Walking through point mutations in a minibinder against a DUF1214 domain-containing protein

The target is a DUF1214 domain-containing protein from Actinomycetes, possibly just one domain of it. DUF stands for "domain of unknown function". The binder is a minibinder, a short loop leading into two helices. Nobody has measured binding here: every structure and every outcome below comes from a structure prediction model.

Target sequence: MAYSQIYINPATEAVYPVCETDHLGRSLTGAHNYSITFAPDDLPPAEHFWSLTMYHRRGLLCDNVIGRHAITDRTPGLEVNDDGTLALLLQHARPSSAANWLPCPPGEFRVMLRLYGPRDLSWSPPAIVRVG
Starting binder sequence: QFHFYPLFKSEKQARKMQEADRDFLNFIKEHRKKNGKPASDEEMYAAYEFFLSKFVREVEEDIEEEEEEEKKKKKKKKQ

This is the structural model for those sequences.
Amino acid sequence: MAYSQIYINPATEAVYPVCETDHLGRSLTGAHNYSITFAPDDLPPAEHFWSLTMYHRRGLLCDNVIGRHAITDRTPGLEVNDDGTLALLLQHARPSSAANWLPCPPGEFRVMLRLYGPRDLSWSPPAIVRVG
Amino acid sequence: QFHFYPLFKSEKQARKMQEADRDFLNFIKEHRKKNGKPASDEEMYAAYEFFLSKFVREVEEDIEEEEEEEKKKKKKKKQ
Repeated sequence: MAYSQIYINPATEAVYPVCETDHLGRSLTGAHNYSITFAPDDLPPAEHFWSLTMYHRRGLLCDNVIGRHAITDRTPGLEVNDDGTLALLLQHARPSSAANWLPCPPGEFRVMLRLYGPRDLSWSPPAIVRVG
Repeated sequence: QFHFYPLFKSEKQARKMQEADRDFLNFIKEHRKKNGKPASDEEMYAAYEFFLSKFVREVEEDIEEEEEEEKKKKKKKKQ
């Protein structure tokens, strides 16, 4: 609880879940490819704005070939799958379509999901899944 | 899974992230207050990118300053 004022505004204004591991508890690393997938009726419940921000394991934002540090609910050109799901690609290697790509460093990384104006404090983000 | 453990090991970097978030939240509140409606999607995206870029730049400057101070300490010890 000593960190609440350093990392978090009041929960009524914003929440900041952080993830360092995949769905099996393994460290996230750019040696592998990952996805995080939101169901169409289970997008992050933010009244104002949500974002997913990429960080190096030491808490630094990483430079990358497309200059993208975050994907947000206002990011232009995001692609939705035929079943309505939104899959964001967390990987160092460029995917065939870069529309939903949030590049990570080649080594260990962490992500922060930011919800501004959270509507449901009991909501949990989906797991990050290693896909390759 | 996702959790609320500290992302940043530096209090200085954590404080800068909190400041950038507070500025973004203030933008949201003040825009609604002044205009009687929320910012457009384009305005929200642009504001967020601005505040995130500011955070990135300030962290990079702090790292450069810390590295320069370490070089000075090593030079002093050698002399």

The site is mostly strands and loops on the target. One end is greasy, with target Val18, Ile36, Val111, Leu113 and Ile128. The middle mixes aromatics (target Phe49, Tyr55, Tyr116) with the positive charge of target Arg110 and Arg114. The far side has target Leu60, Leu61 and Arg74. The binder's opening loop covers the greasy end, and its helices cover the rest. Each mutant below is compared with the current lead, which at first is the starting design.

1. The binder is altered by Q1G, at the very start of the loop. Its grip on the target is predicted to stay as it was, so the starting design remains the current lead. Gln1 rests against target Ala127; Gly1 only comes near target Val18, Cys19 and Thr21. Presumably that single contact at the chain end was worth little, so losing the side chain costs little.

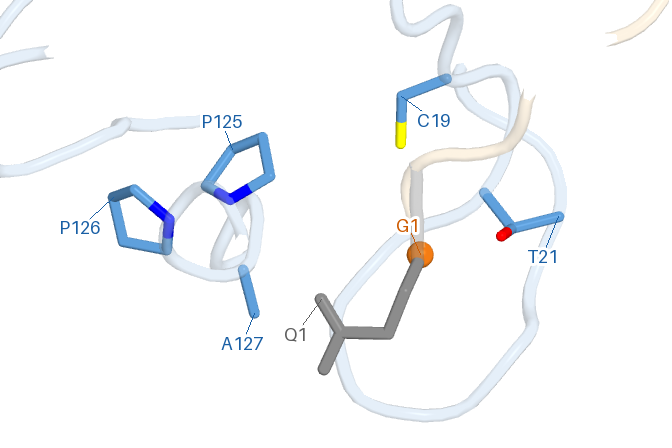
Close-up of Q1G, with the old side chain in gray, the new residue in orange and target residues including Cys19, Thr21 and Ala127 in blue. Only one of the repeated predictions is pictured each time, with dashes for its possible hydrogen bonds; the text follows the consensus of the predictions, so the two can differ.

2. With P6R, D21G and V56I in place, the binder is predicted to underperform the current lead, which stays. In the first helix, Asp21 has a salt bridge with target Arg114 and hydrogen bonds to target Tyr16 and Tyr116. Gly21 has no side chain to make any of them, which may well be the main loss. Arg6 sits near target Arg110, a like charge, while Ile56 keeps the contact with target Leu61. With three mutations at once, the blame can't be assigned.

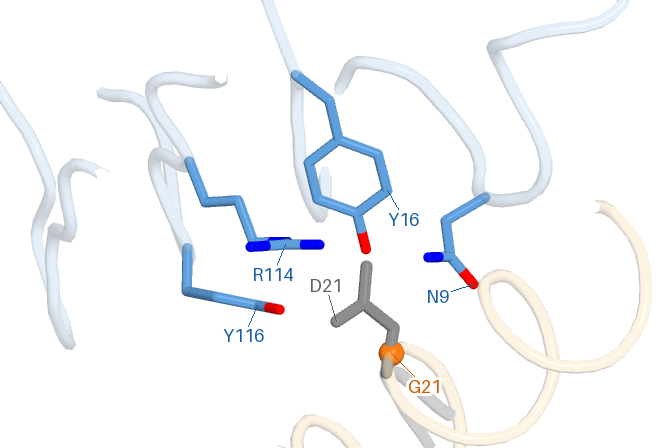
Close-up of D21G, shown with target residues Asn9, Tyr16, Arg114 and Tyr116.

3. H3S likely leaves complex formation unaffected, going by the model, and the current lead is unchanged. In the loop, His3 pairs backbone to backbone with target Val18, and its side chain reaches target Glu20. Ser3 keeps the backbone pairing but loses the Glu20 contacts. The likely reading is that the backbone pairing matters more here than the side chain.

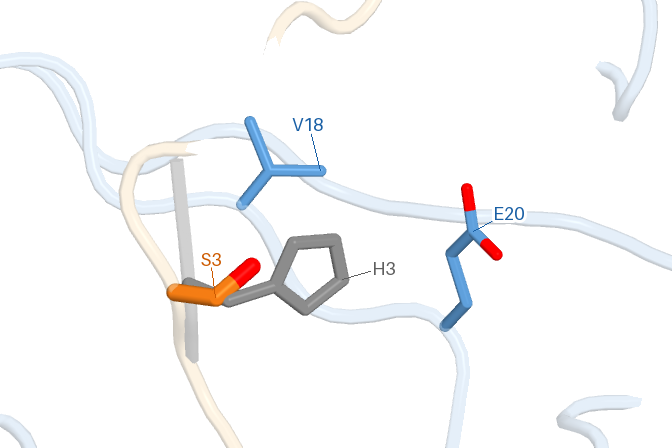
Close-up of H3S beside target residues Val18 and Glu20.

4. If D21N is applied to the binder, binding is predicted to go up, and this mutant becomes the current lead. The salt bridge from Asp21 to target Arg114 is replaced by a hydrogen bond from Asn21, which still packs on target Tyr16; its backbone also bonds to target Tyr116. On paper that looks like a weaker set of contacts, so they don't fully explain the gain. One possibility is that a neutral polar side chain sits more comfortably than a charged one between these tyrosines.

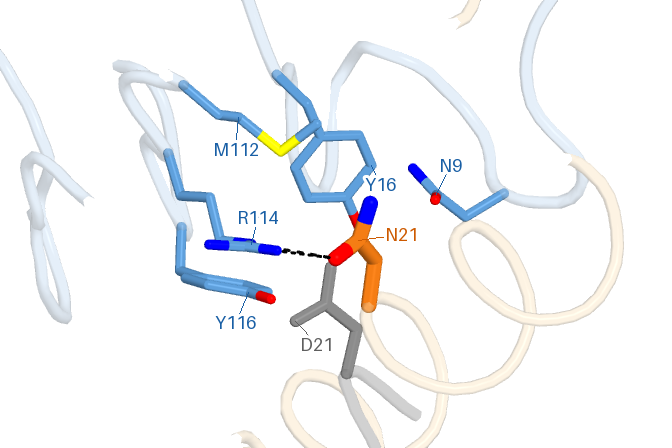
Close-up of D21N, shown with target residues including Tyr16, Arg114 and Tyr116.

5. Upon F24Y, A39Y and Y48I, the complex with the target is predicted to form far less readily, so the D21N mutant stays the current lead. The model no longer places this mutant with confidence, so there are no new contacts to read. In the lead, Phe24 packs on target Phe49 and Tyr116, and Tyr48 hydrogen-bonds to target Ser51, Thr53 and Arg114. Ile48 can't make those bonds, a likely part of the problem, but the three mutations aren't separated here.

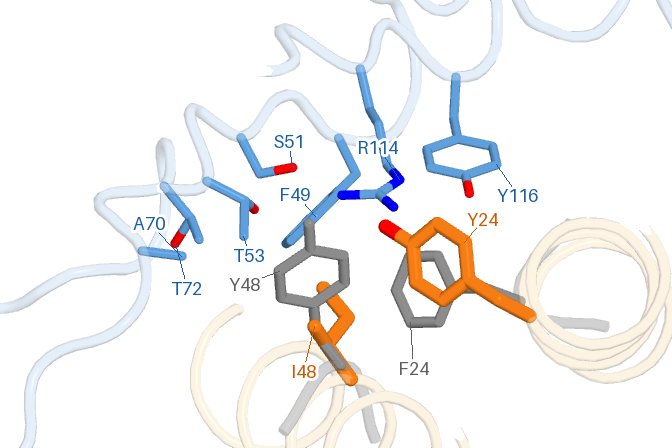
Close-up of Y48I and F24Y, with the mutant laid onto the earlier design's pose, near target residues including Phe49, Ser51, Thr53, Arg114 and Tyr116.

6. As for F24R, the binder is predicted to end up binding far worse, and the current lead is kept. This one is a single mutation, so position 24 takes the blame. Phe24, on the first helix, packs against target Phe49 and Tyr116. Arg24 brings a positive charge to an aromatic patch, which probably fits badly. The predicted pose is too uncertain to show where the new side chain goes.

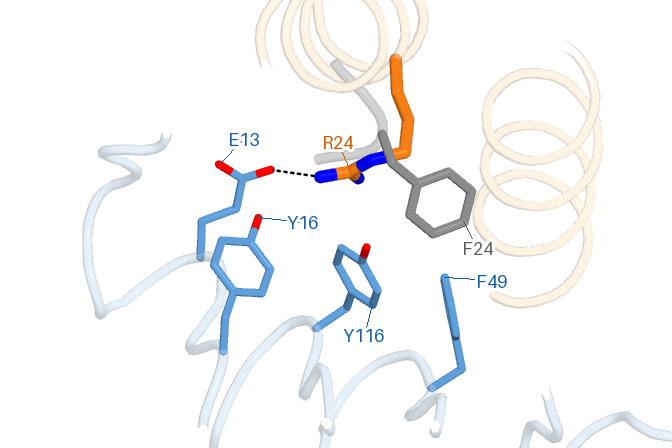
Close-up of F24R, with target residues Glu13, Tyr16, Phe49 and Tyr116.

7. The binder is altered by F4Y, L25E and I63V. Its grip on the target is predicted to be loosened severely, and the current lead stands. Leu25 packs on target Asn9, Glu13 and Tyr116, so Glu25 would put a negative charge next to target Glu13. That makes it a reasonable suspect, though only a suspect. Phe4 had been resting on target Tyr3, Tyr7 and Pro17, and Ile63 on target Leu60. No reliable pose is left to show what replaces these contacts.

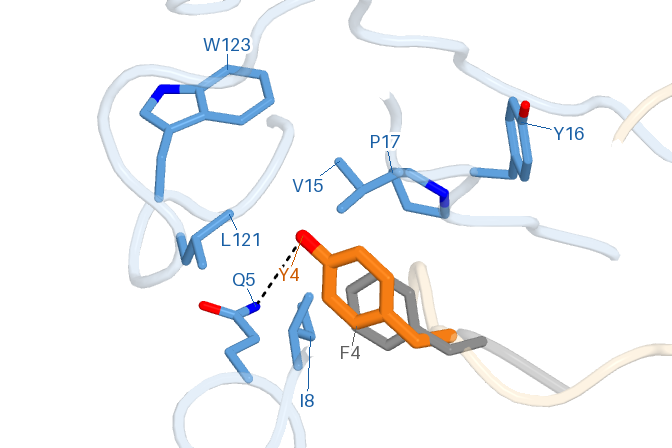
Close-up of F4Y, with nearby target residues including Ile8, Tyr16 and Pro17.

8. With N21E, F24D and M44Q in place, the binder is predicted to underperform the current lead by a wide margin, so nothing is carried forward. Asp24 swaps an aromatic side chain for a charged one against target Phe49 and Tyr116, which plausibly hurts, as F24R did. Glu21 brings a negative charge back to position 21, and Gln44 replaces a Met that packs on target Phe49 and Arg74. The model gives no trustworthy pose, and the three effects can't be pulled apart.

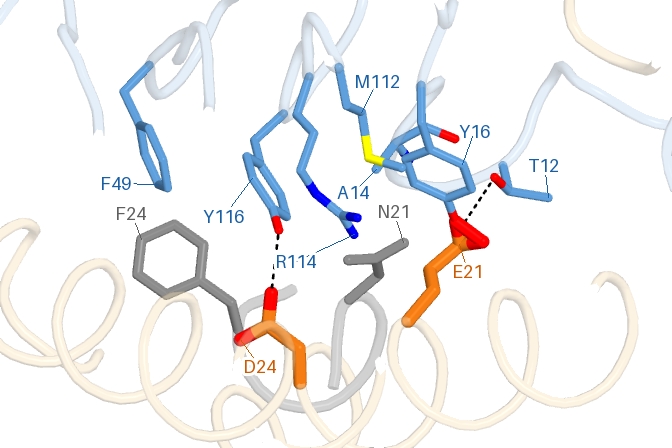
Close-up of N21E and F24D, shown with target residues including Tyr16, Phe49, Arg114 and Tyr116.

9. H3F, L7D and N21M likely disfavor complex formation strongly, according to the model, and the current lead holds. Leu7 is a greasy loop residue packing on target Val18, Tyr55 and Arg110; Asp7 is charged and probably a poor stand-in next to Val18. Met21 can't repeat the side-chain hydrogen bond to target Arg114. Phe3 gives up the His3 bond to target Glu20. The pose is lost to the model, and no single mutation can be singled out.

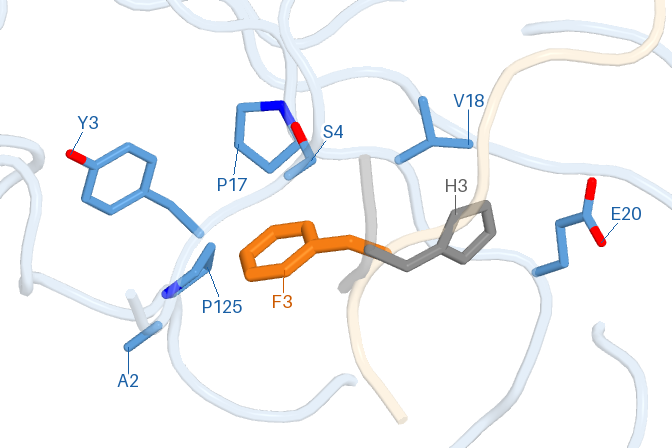
Close-up of H3F, with target residues including Pro17, Val18 and Glu20.

10. If F4Y is applied to the binder on its own, binding is predicted to stay flat, and the current lead doesn't change. Phe4 sits in the loop against target Tyr3, Tyr7 and Pro17; Tyr4 settles on target Tyr16 and Pro17. Both side chains are aromatic, which probably explains why the swap is tolerated. It also suggests that F4Y wasn't the main trouble in mutant 7.

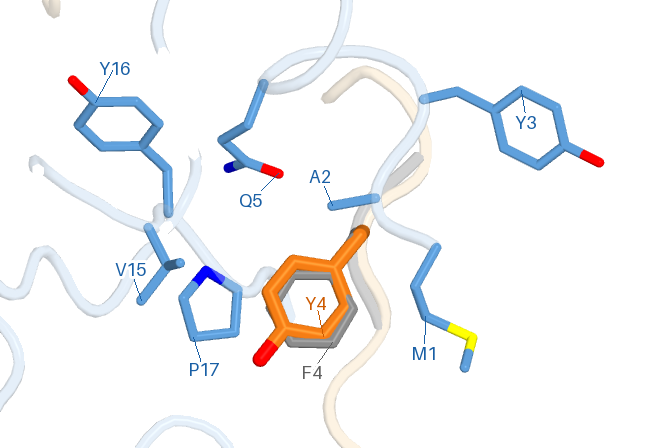
Close-up of F4Y, with target residues including Tyr3, Tyr16 and Pro17.

11. Upon E19K, the complex with the target is predicted to form about as readily as before, so the current lead remains. Glu19, on the first helix, leans on target Ile8, while Lys19 has no lasting contact with the target. The neighboring Gln18 also loses its touch with target Ile6 and Ile8. Those contacts look peripheral, which would explain why even a reversed charge makes little difference.

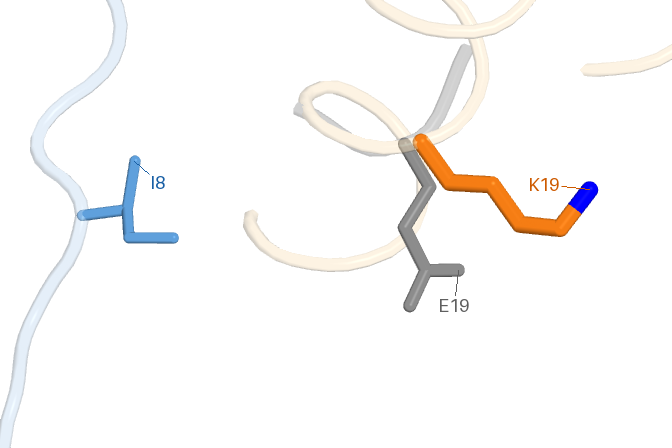
Close-up of E19K next to target residue Ile8.

12. As for Y48A, the binder is predicted to end up binding far worse, and the current lead stays put. Here position 48, on the second helix, is tested alone. Tyr48 packs on target Phe49, Ser51, Thr72 and Arg114 and hydrogen-bonds to target Ser51, Thr53 and Arg114. Ala48 is too small to replace the packing and has no polar group to make the bonds. That is the likely reason the model can't settle on a pose.

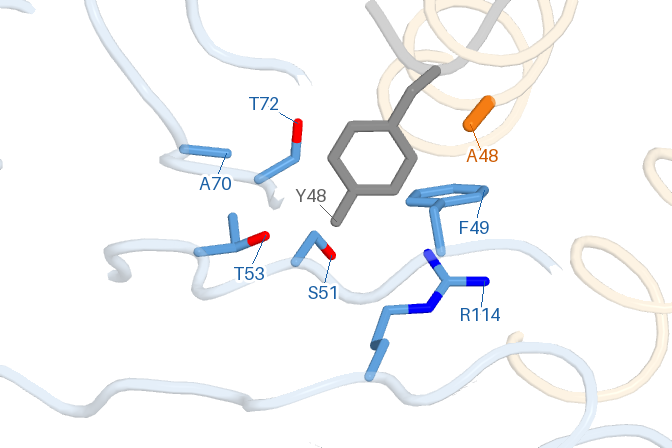
Close-up of Y48A, with target residues including Phe49, Ser51, Thr53 and Arg114.

13. The binder is altered by R22Y, L52Y and I63S. Its grip on the target is predicted to be loosened badly, and the current lead is retained. Oddly, the contacts barely move: Tyr22 still packs on target Ile8 and Tyr52 on target Thr53, while Ser63 merely comes near target Leu60, where Ile63 had packed. Losing that greasy contact may count a little, but the contacts don't account for a drop this large.

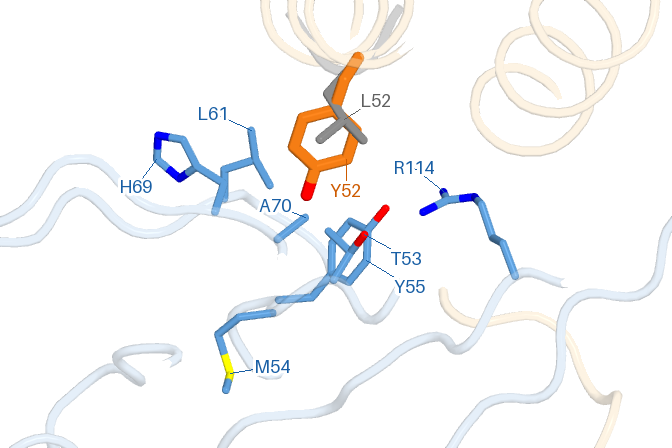
Close-up of L52Y, with target residues including Thr53, Leu61 and Arg114.

14. With F2W, V56E and V59I in place, the binder is predicted to outbind the current lead, and this mutant takes over that role. Trp2 keeps all of Phe2's packing in the greasy pocket, including target Ile36, Val111 and Leu113, and adds a hydrogen bond to the backbone of target Pro126. Glu56 packs on target Leu60 and Leu61 and bonds to the backbone of Leu61. Ile59, by contrast, loses its packing on target Leu60. The added polar contacts may well help, but the three mutations arrive together, so none gets sole credit.

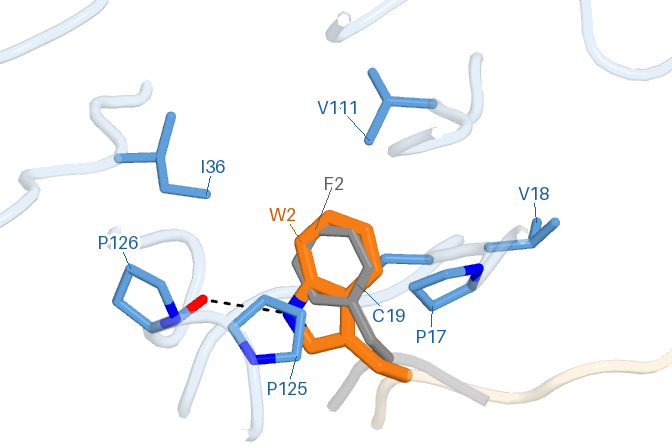
Close-up of F2W in its pocket, with target residues including Val18, Ile36, Val111 and Pro126.

15. F4W, R32L and Y48R likely disfavor complex formation by a large margin in the model's view, and the current lead from mutant 14 is kept. Arg48 would replace the Tyr48 hydrogen bonds and put a positive charge near target Arg114, a probable clash of like charges. Leu32 can't keep Arg32's hydrogen bond to target His48. Trp4 replaces a Phe that packs on target Tyr16 and Pro17. There is no dependable pose, but the result fits the loss seen with Y48A alone.

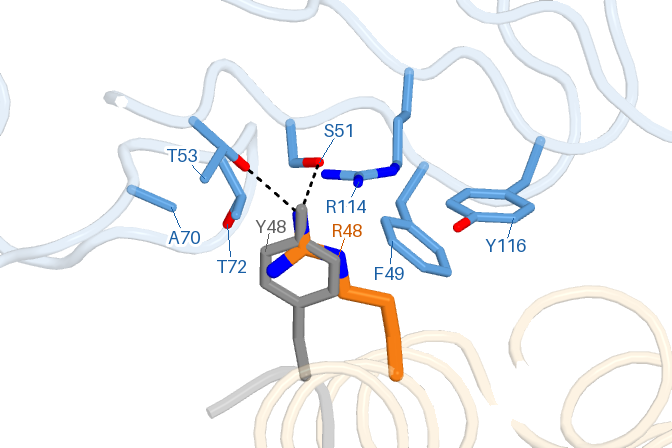
Close-up of Y48R, with target residues including Phe49, Ser51, Thr53, Arg114 and Tyr116.

16. If F4Y is applied to the new lead, binding is predicted to stay flat once more, and the lead is unchanged. Tyr4 keeps Phe4's packing on target Tyr16 and Pro17 and adds target Ile8. As before, one aromatic probably does the job of the other here, and the extra contact brings no visible benefit.

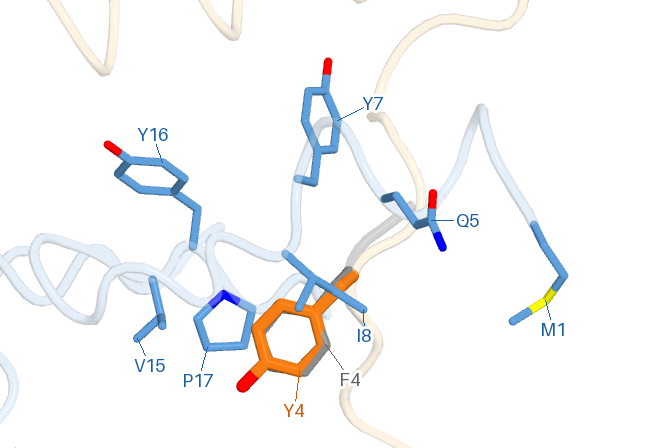
Close-up of F4Y, with target residues including Ile8, Tyr16 and Pro17.

17. Upon Q1G, now made in the new lead, the complex with the target is predicted to form as readily as before, so the lead isn't replaced. Gln1 only hovers near target Val18, Cys19, Thr21, Asp22 and His23, while the backbone of Gly1 hydrogen-bonds to target Thr21. Losing a side chain that held nothing firmly probably costs little, and the new bond doesn't shift the result.

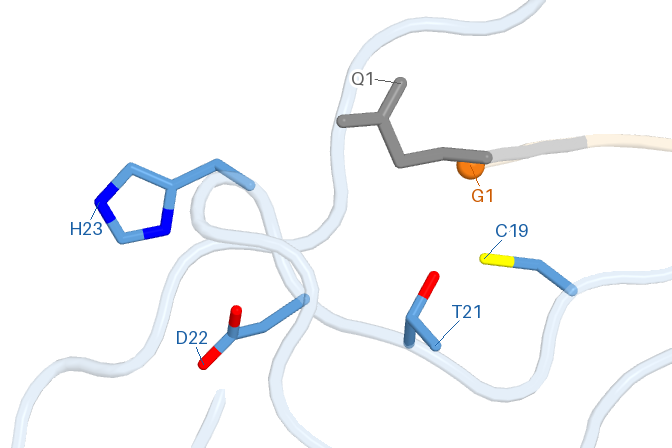
Close-up of Q1G, with target residues Cys19, Thr21, Asp22 and His23.

So the overall best is mutant 14, which carries D21N, F2W, V56E and V59I. It is predicted to bind far better than the starting design.

Final binder sequence: QWHFYPLFKSEKQARKMQEANRDFLNFIKEHRKKNGKPASDEEMYAAYEFFLSKFEREIEEDIEEEEEEEKKKKKKKKQ

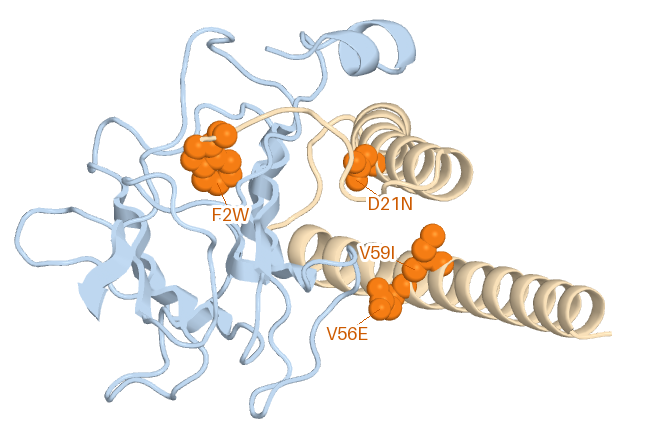
The whole final complex, with the target in pale blue, the binder in pale orange and the side chains that differ from the start as orange spheres.

What does this target want from a binder? The predictions favor guarding two positions above all. Position 48 wants Tyr, which combines an aromatic ring with hydrogen bonding to target Ser51, Thr53 and Arg114. Ala alone is heavily penalized, and the mutants carrying Ile or Arg there fare just as badly. Position 24 wants Phe against target Phe49 and Tyr116. Arg alone ruins the prediction, and Tyr and Asp appear only in groups that fail.

Position 21 favors a neutral side chain that can hydrogen-bond: Asn beats Asp in a clean comparison, while Gly, Glu and Met all turn up in losing groups. At position 2, a large aromatic suits the greasy pocket. Trp looks good there, and so does Glu at position 56 beside target Leu60 and Leu61, but they were only tried together. Leu7 and Leu25 are probably best left greasy, though neither was tested alone.

Positions 1, 3, 4 and 19 are more forgiving: Gly, Ser, Tyr and Lys, respectively, change little there. The main things to avoid are a charge facing target Phe49 and Tyr116, and anything at position 48 that gives up the tyrosine.